Biochemist: What is the target?

Structural biologist: An antibiotic biosynthesis monooxygenase from Burkholderiales, possibly just one domain of it. The site spans a helical stretch and neighbouring strands, mixing hydrophobic side chains with charged ones. The binder is a nanobody.

Biochemist: Here are the sequences, numbered sequentially rather than by an antibody scheme.

Target: MQALVVEFRIYAPHIDAFAKAIVENARASREGEPGCRQFDVCRDPSDPSVFFLYELYDDEAAVQAHLQSPHFLQMNAATEDWVSAKTVWRRERIAP

Starting nanobody: QVQLVESGGGLAQAGGSLRLSCAASGRTIRLLNMAWFRQPPGKEREFVAAGHAGDGRTYYADSVKGRFTISRDNAKNTVYLQMNSLKPEDTAVYYCAAGEIHDGLPEEDFNYWGQGTQVTVSS

In silico complex, binder last:
């Protein structure tokens, strides 16, 4: 399985709107993508501007299907100017 | 959703220089992994250089290290490849690429591609 490990830092005025947008993107991914197995949205408990995502996909083709999906593209378009920093790493999950 | 348009290619003599530009639209390059690839005549497309969005780290193929420099101007939404000390083996179609995965270097980690610009280096 392929994991995407994502961290966002959000400009303070946009934190609540971003949280809503990213939670909807997570729901759309879990419900609408056959290859999306897990999509966790986490916040740093000491810094409300920091979000952490753990996303799990069947394979590389499923990762690419997510990155081309209408809900992913819509979330990026709506939130791009709210994001001060982003990191996205791809990892192979070898266990549980 | 992301369009990438390369320019600045052409004919150069060995030892010369060229600067390629890649204008992006649809998304800010500030949040994207940006790279240059090239396809020499009769060969597979190969990695040239990449620039990480967040920390400004850059990566180069061994064949171009010290001669080529990738840079970006976020205000102009444009990525550059400065090519110095050109060699005939640098002759290729050069492609600008952008990816959502920030630690990606292989072609499959890049989601958006330009049409390419021809660079020809004569001996």
């Amino acid at each position: 399985m392929q994991a995407l490990v994502v961290e966002f830092r959000i400009y303070a005025p946009h934190i609540d709107a971003f949280a809503k947008a990213i939670v909807e993107n997570a729901r759309a991914s879990r419900e609408g993508e056959p290859g999306c197995r897990q999509f966790d949205v986490c916040r740093d408990p000491s810094d409300p501007s920091v979000f952490f995502l753990y996303e799990l996909y069947d394979d590389e083709a499923a990762v690419q299907a997510h990155l081309q999906s209408p809900h992913f593209l819509q979330m990026n378009a709506a939130t791009e100017d709210w994001v001060s920093a982003k990191t996205v790493w791809r990892r192979e999950r070898i266990a549980p | 959703q992301v369009q990438l348009v390369e320019s600045g290619g052409g004919l150069a003599q060995a030892g010369g220089s060229l600067r390629l530009s890649c204008a992006a639209s649809g998304r800010t390059i500030r949040l994207l992994n940006m790279a240059w690839f090239r396809q020499p005549p009769g060969k597979e497309r190969e990695f040239v250089a990449a620039g990480h969005a967040g920390d400004g780290r850059t990566y180069y193929a061994d064949s171009v290290k010290g001669r080529f420099t990738i840079s970006r101007d976020n205000a102009k939404n444009t990525v550059y490849l400065q090519m110095n000390s050109l060699k005939p083996e640098d002759t290729a179609v050069y492609y600008c690429a952008a990816g959502e995965i920030h630690d990606g270097l292989p072609e499959e980690d890049f989601n958006y591609w330009g049409q390419g610009t021809q660079v020809t280096v004569s001996s």

Structural biologist: All the structures and effects we discuss come from computation, not experiment. Each variant is built on, and compared with, the best design so far, the incumbent.

Biochemist: What happens with R27N and R30K in the binder's CDR1, plus E100R and N111L in CDR3?

Structural biologist: R27 forms a salt bridge with target E80, and R30 hydrogen-bonds to the target backbone at V83 and S84. E100 lies against target L67 and F72, while N111 hydrogen-bonds to Q64. The predicted effect is strongly negative. No reliable complex emerges, so no single substitution can be blamed.

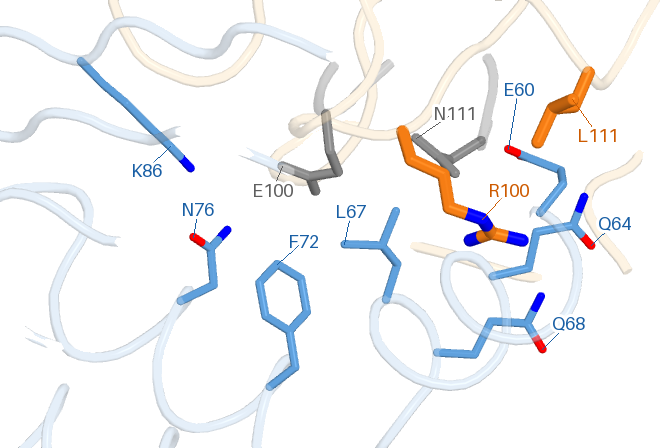
E100R and N111L near target Q64, L67 and F72, with old side chains gray, new ones orange and target residues blue. The close-ups each come from a single predicted structure, whose polar contacts are dashed; the description keeps to bonds found in a majority of the models.

Biochemist: What about R27F, T28V, D103T and E108T?

Structural biologist: Binder R27 and T28 both engage target E80. D103 rests on target W89 and pairs with R91, and E108 makes a backbone hydrogen bond to Q64. Predicted affinity decreases sharply, and the binding mode becomes uncertain. Removing salt bridges from both loops may contribute.

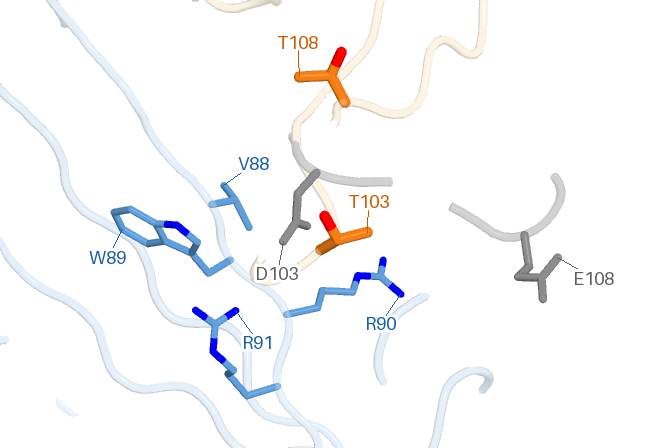
D103T and E108T with target V88, W89, R90 and R91.

Biochemist: And E100Y with N111Q?

Structural biologist: E100 contacts target L67 and F72, and N111 bonds to Q64. The modelled interaction gets stronger, making this the incumbent. Y100 keeps the same neighbours, and an aromatic ring plausibly suits them better than a carboxylate. The longer Q111 retains the Q64 bond and also reaches L67. Either could explain the gain, which comes despite some lost contacts at binder R30 and I101.

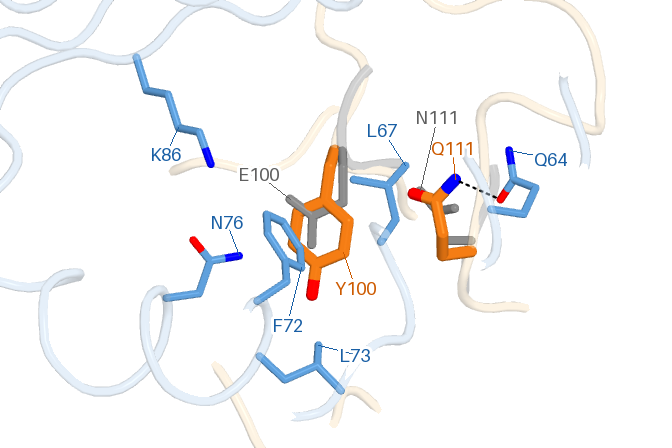
E100Y and N111Q with target Q64, L67 and F72.

Biochemist: What does H102S do?

Structural biologist: Binder H102 sits against target T87 and V88, pairing backbone to backbone with V88. The substitution is predicted to improve binding and is carried forward. Serine preserves that pairing and adds a hydrogen bond to the V88 backbone, so a small hydroxyl seems well matched to this strand. Binder R27 also gains a bond to the backbone of target A77.

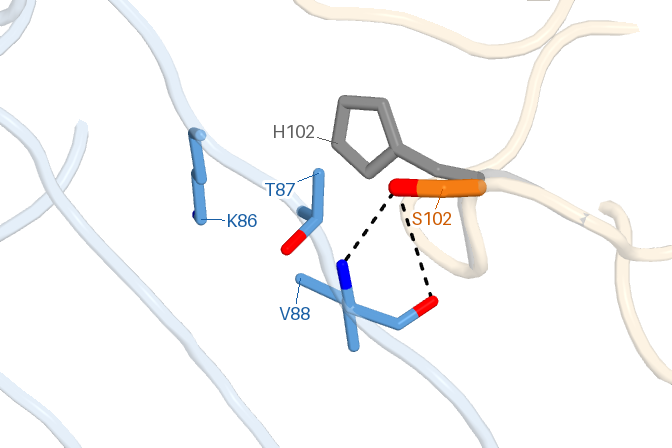
H102S beside target K86, T87 and V88.

Biochemist: How do Y100N and I101T fare?

Structural biologist: Y100 covers target L67 and F72, and I101 leans on R90. The modelled interaction gets much weaker, with no dependable placement of the nanobody. Both replacements are smaller and more polar, so lost hydrophobic surface is a likely cause.

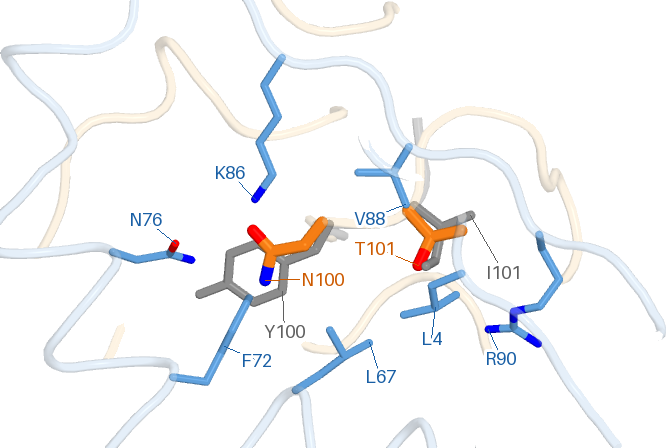
Y100N and I101T with target L67, F72 and R90.

Biochemist: Suppose we combine L31H, Y100F, Q111I and Y112L.

Structural biologist: Binder L31 contacts target V83, Y100 meets L67 and F72, Q111 engages Q64 and L67, and Y112 grazes L73. Predicted affinity decreases greatly. H31 still reaches V83, but F100 loses L67, I111 cannot make the Q64 hydrogen bond, and L112 has no persistent partner. CDR1 also loses contacts with target A77 and E80. The cost may be spread over several sites.

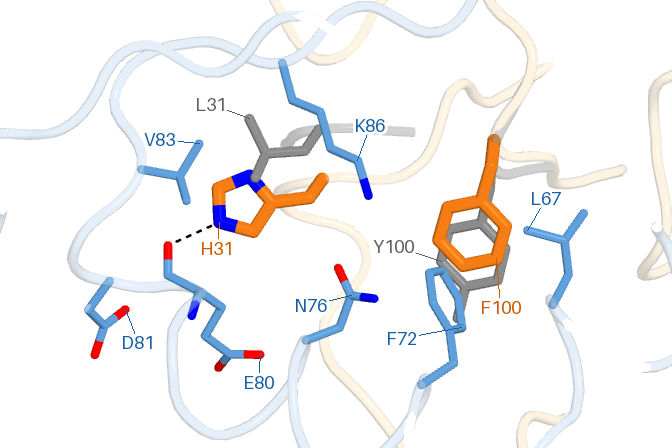
Y100F and L31H with target L67, F72 and V83.

Biochemist: What about G54S, in CDR2?

Structural biologist: G54 has no lasting contact with the target. The predicted effect is neutral, and the incumbent stays. Serine only brushes target K86 and T87, apparently too lightly to matter.

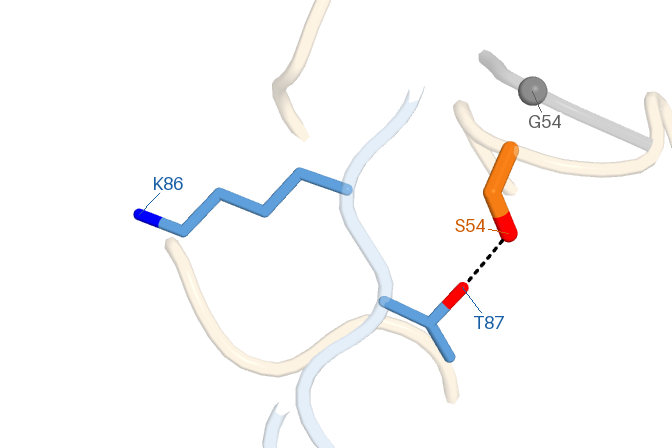
G54S near target K86 and T87.

Biochemist: And Y100W together with D109Y?

Structural biologist: Y100 rests on target L67 and F72. D109 forms a salt bridge with target R90 but lies close to the like-charged E60. The pair is predicted to impair binding. W100 extends to target N76, while Y109 lies against R90 without the charge pairing. That lost bridge or the bulkier ring at 100 could be responsible, but the contacts don't settle it.

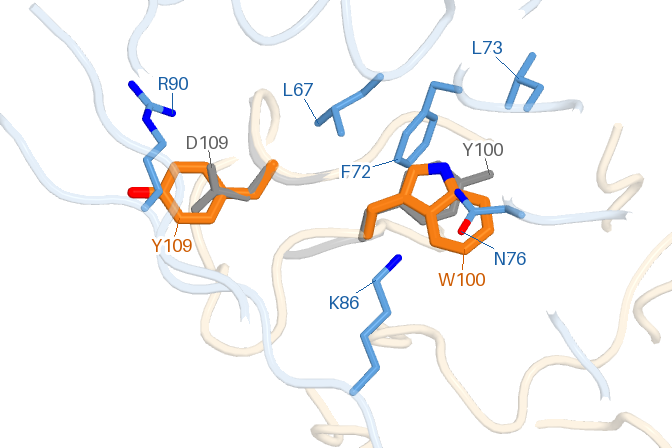
Y100W and D109Y with target L67, F72, N76 and R90.

Biochemist: What comes of R30Y, L31R, I101L and Q111E?

Structural biologist: Binder R30 bonds to the target backbone at E80 and V83, and L31 touches V83. I101 contacts target R90, and Q111 meets Q64 and L67. The predicted effect is heavily negative, leaving no trustworthy arrangement to inspect. Disturbing both CDR1 contacts with V83 is one possible reason.

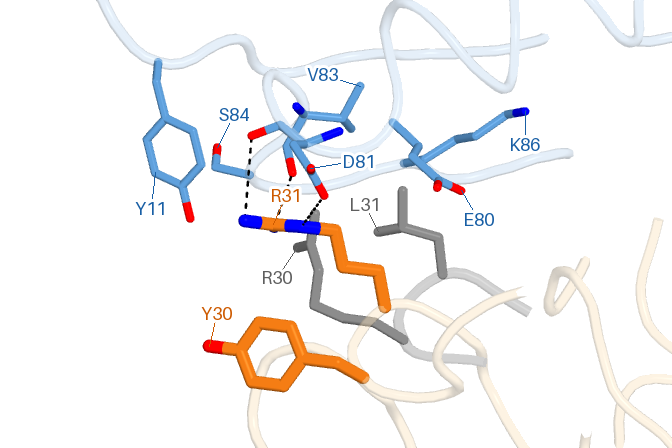
L31R and R30Y with target E80, V83, S84 and K86.

Biochemist: How about D103H and D109I?

Structural biologist: D103 lies on target W89 and pairs with R91, while D109 pairs with R90, near E60. Predicted affinity decreases steeply, and the nanobody finds no convincing position. Both acidic partners of these arginines disappear, perhaps with nothing to compensate, though their shares can't be separated.

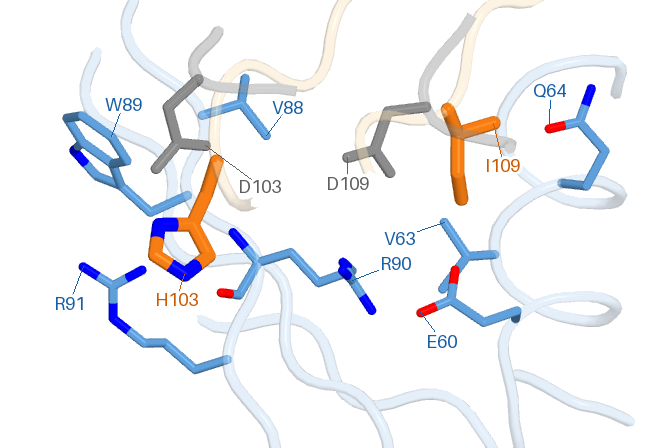
D103H and D109I with target E60, W89, R90 and R91.

Biochemist: What does L31K do by itself?

Structural biologist: L31 makes a hydrophobic contact with target V83. The modelled interaction gets far weaker, without a well-defined complex. Lysine would bring a charge against valine and near target K86, so this spot probably prefers a nonpolar side chain. The earlier variants with histidine or arginine here fit that reading, although they carry other substitutions.

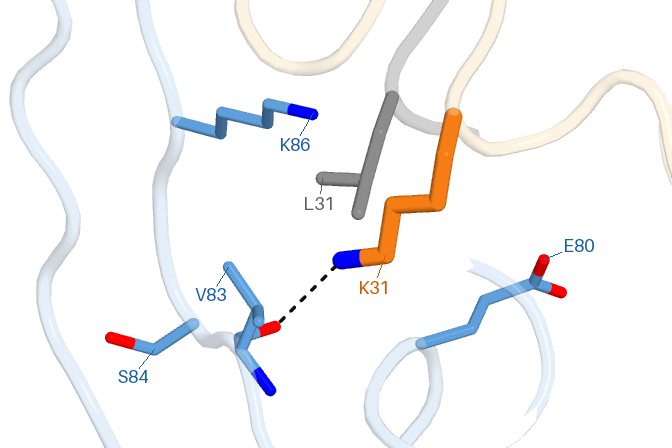
L31K with target E80, V83, S84 and K86.

Biochemist: Consider M34L, P106E, E108Y and D109W.

Structural biologist: Binder M34 makes no regular target contact, and P106 just skims target R90. E108 touches target E60 and makes a backbone bond to Q64, while D109 sits between R90 and E60. The predicted effect is positive, and all four enter the incumbent.

W109 gives up the salt bridge but spreads across target E60, V63, Q64 and R90. Y108 keeps the backbone bond and lies against Q64, whereas L34 and E106 make no stable target contact. Binder Y100 now reaches L73, and I101 shifts from R90 to L67. The broad indole contact and the removal of acids near E60 are plausible reasons, but neither is isolated.

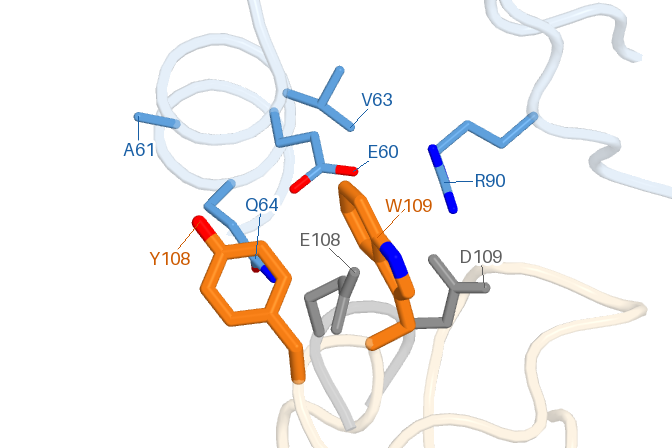
D109W and E108Y with target E60, V63, Q64 and R90.

Biochemist: What follows from Y108K?

Structural biologist: Y108 rests on target Q64 and bonds to it through the backbone. Predicted affinity is essentially unchanged, so tyrosine stays. K108 keeps that bond and adds a salt bridge to target E60, while binder Q111 loses its bond to Q64. These may offset each other, or an exposed salt bridge may simply be worth little.

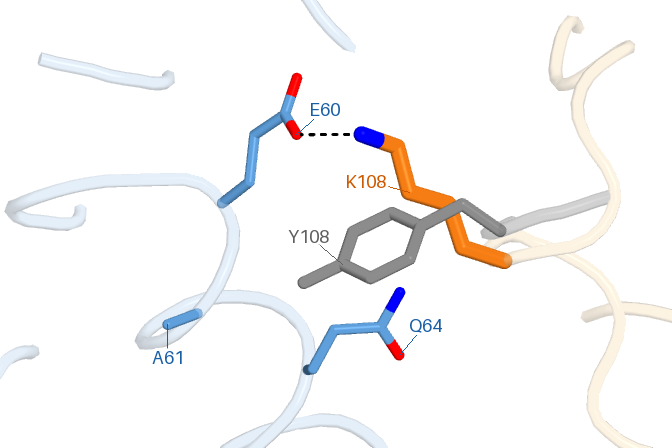
Y108K with target E60, A61 and Q64.

Biochemist: And Y100E, S102Y, Y108R and W109D?

Structural biologist: Y100 covers target L67, F72 and L73, and S102 bonds to V88. Y108 contacts Q64, and W109 spans E60, V63, Q64 and R90. This variant is predicted to impair binding severely. E100 gains polar links to target N76 and K86 but loses L73. Y102 touches T87 through W89 but lacks serine's extra hydrogen bond. R108 approaches the like-charged target R90, and D109 retains only a salt bridge to R90. The new polar contacts apparently cannot repay these losses.

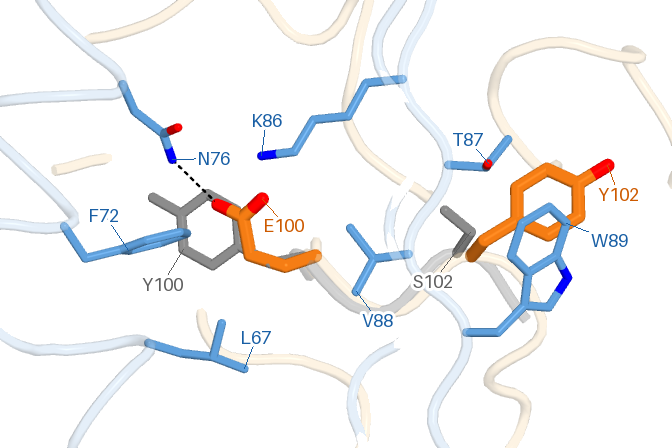
Y100E and S102Y with target L67, F72, K86 and V88.

Biochemist: What happens with R30E and G54D?

Structural biologist: R30 donates hydrogen bonds to the target backbone at E80 and V83, and G54 lightly touches T87. The modelled interaction gets markedly weaker, with no credible binding geometry. Glutamate cannot donate those bonds and might be repelled by target E80 and D81, though D54 could also contribute.

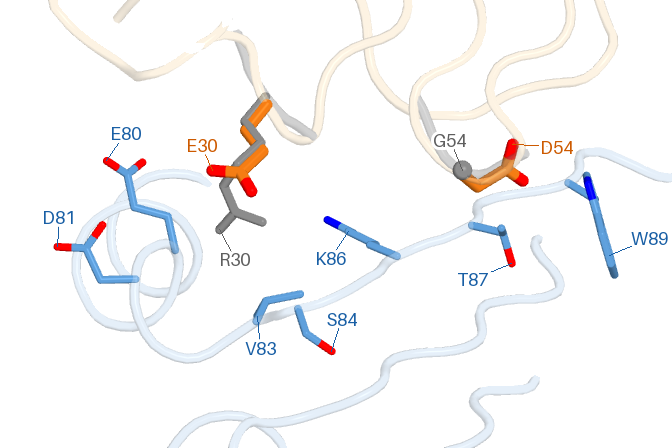
R30E and G54D, laid onto the earlier design's pose, with target E80, D81, V83 and T87.

Biochemist: What about Y108Q?

Structural biologist: Y108 has its ring against target Q64 and a backbone bond to it. The predicted effect is negligible, and the incumbent stands. Q108 keeps the backbone bond, while binder Q111 again loses its own bond to Q64. With tyrosine, lysine and glutamine performing alike, the ring seems dispensable.

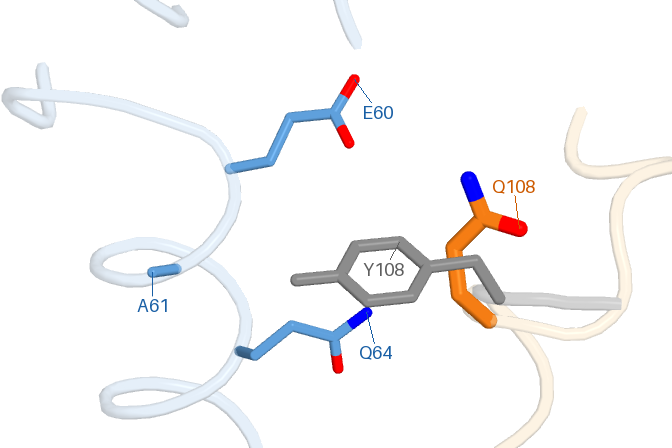
Y108Q with target E60, A61 and Q64.

Biochemist: Which design is best overall?

Structural biologist: The one carrying M34L, E100Y, H102S, P106E, E108Y, D109W and N111Q. Its predicted binding is far better than the starting nanobody's, and its interface is modelled with confidence.

Final nanobody: QVQLVESGGGLAQAGGSLRLSCAASGRTIRLLNLAWFRQPPGKEREFVAAGHAGDGRTYYADSVKGRFTISRDNAKNTVYLQMNSLKPEDTAVYYCAAGYISDGLEEYWFQYWGQGTQVTVSS

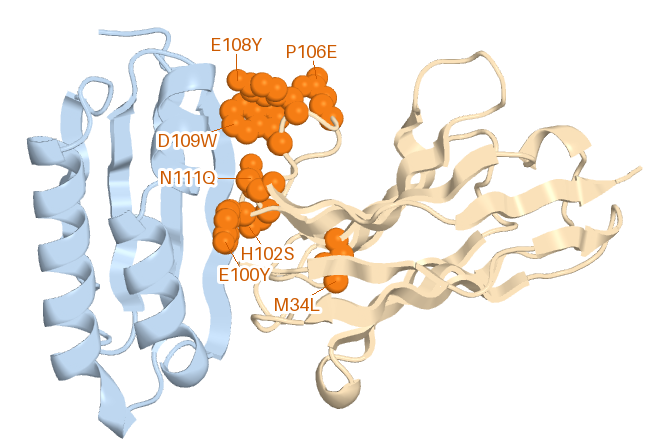
The whole final complex, with the target pale blue, the binder pale orange and side chains that differ from the start as orange spheres.

Biochemist: So what does this target want from a binder?

Structural biologist: The predictions favor a CDR3 that combines aromatic packing with strand pairing. That means tyrosine at binder 100 over target L67, F72 and L73, with I101 alongside, serine at 102 bonding to V88, and aspartate at 103 facing R91. Tryptophan at 109 covers target E60, V63, Q64 and R90, and glutamine at 111 bonds to Q64. Position 108 accepts several side chains. In CDR1, they favor keeping R27 and T28 by target A77 and E80, R30 as a donor to the target backbone, and nonpolar L31 against V83.

They argue against lysine at binder 31 and, less directly, against replacing R30 or D103, or putting small polar or charged residues at 100. Only H102S is isolated as a predicted gain, so the other improvements are supported as combinations.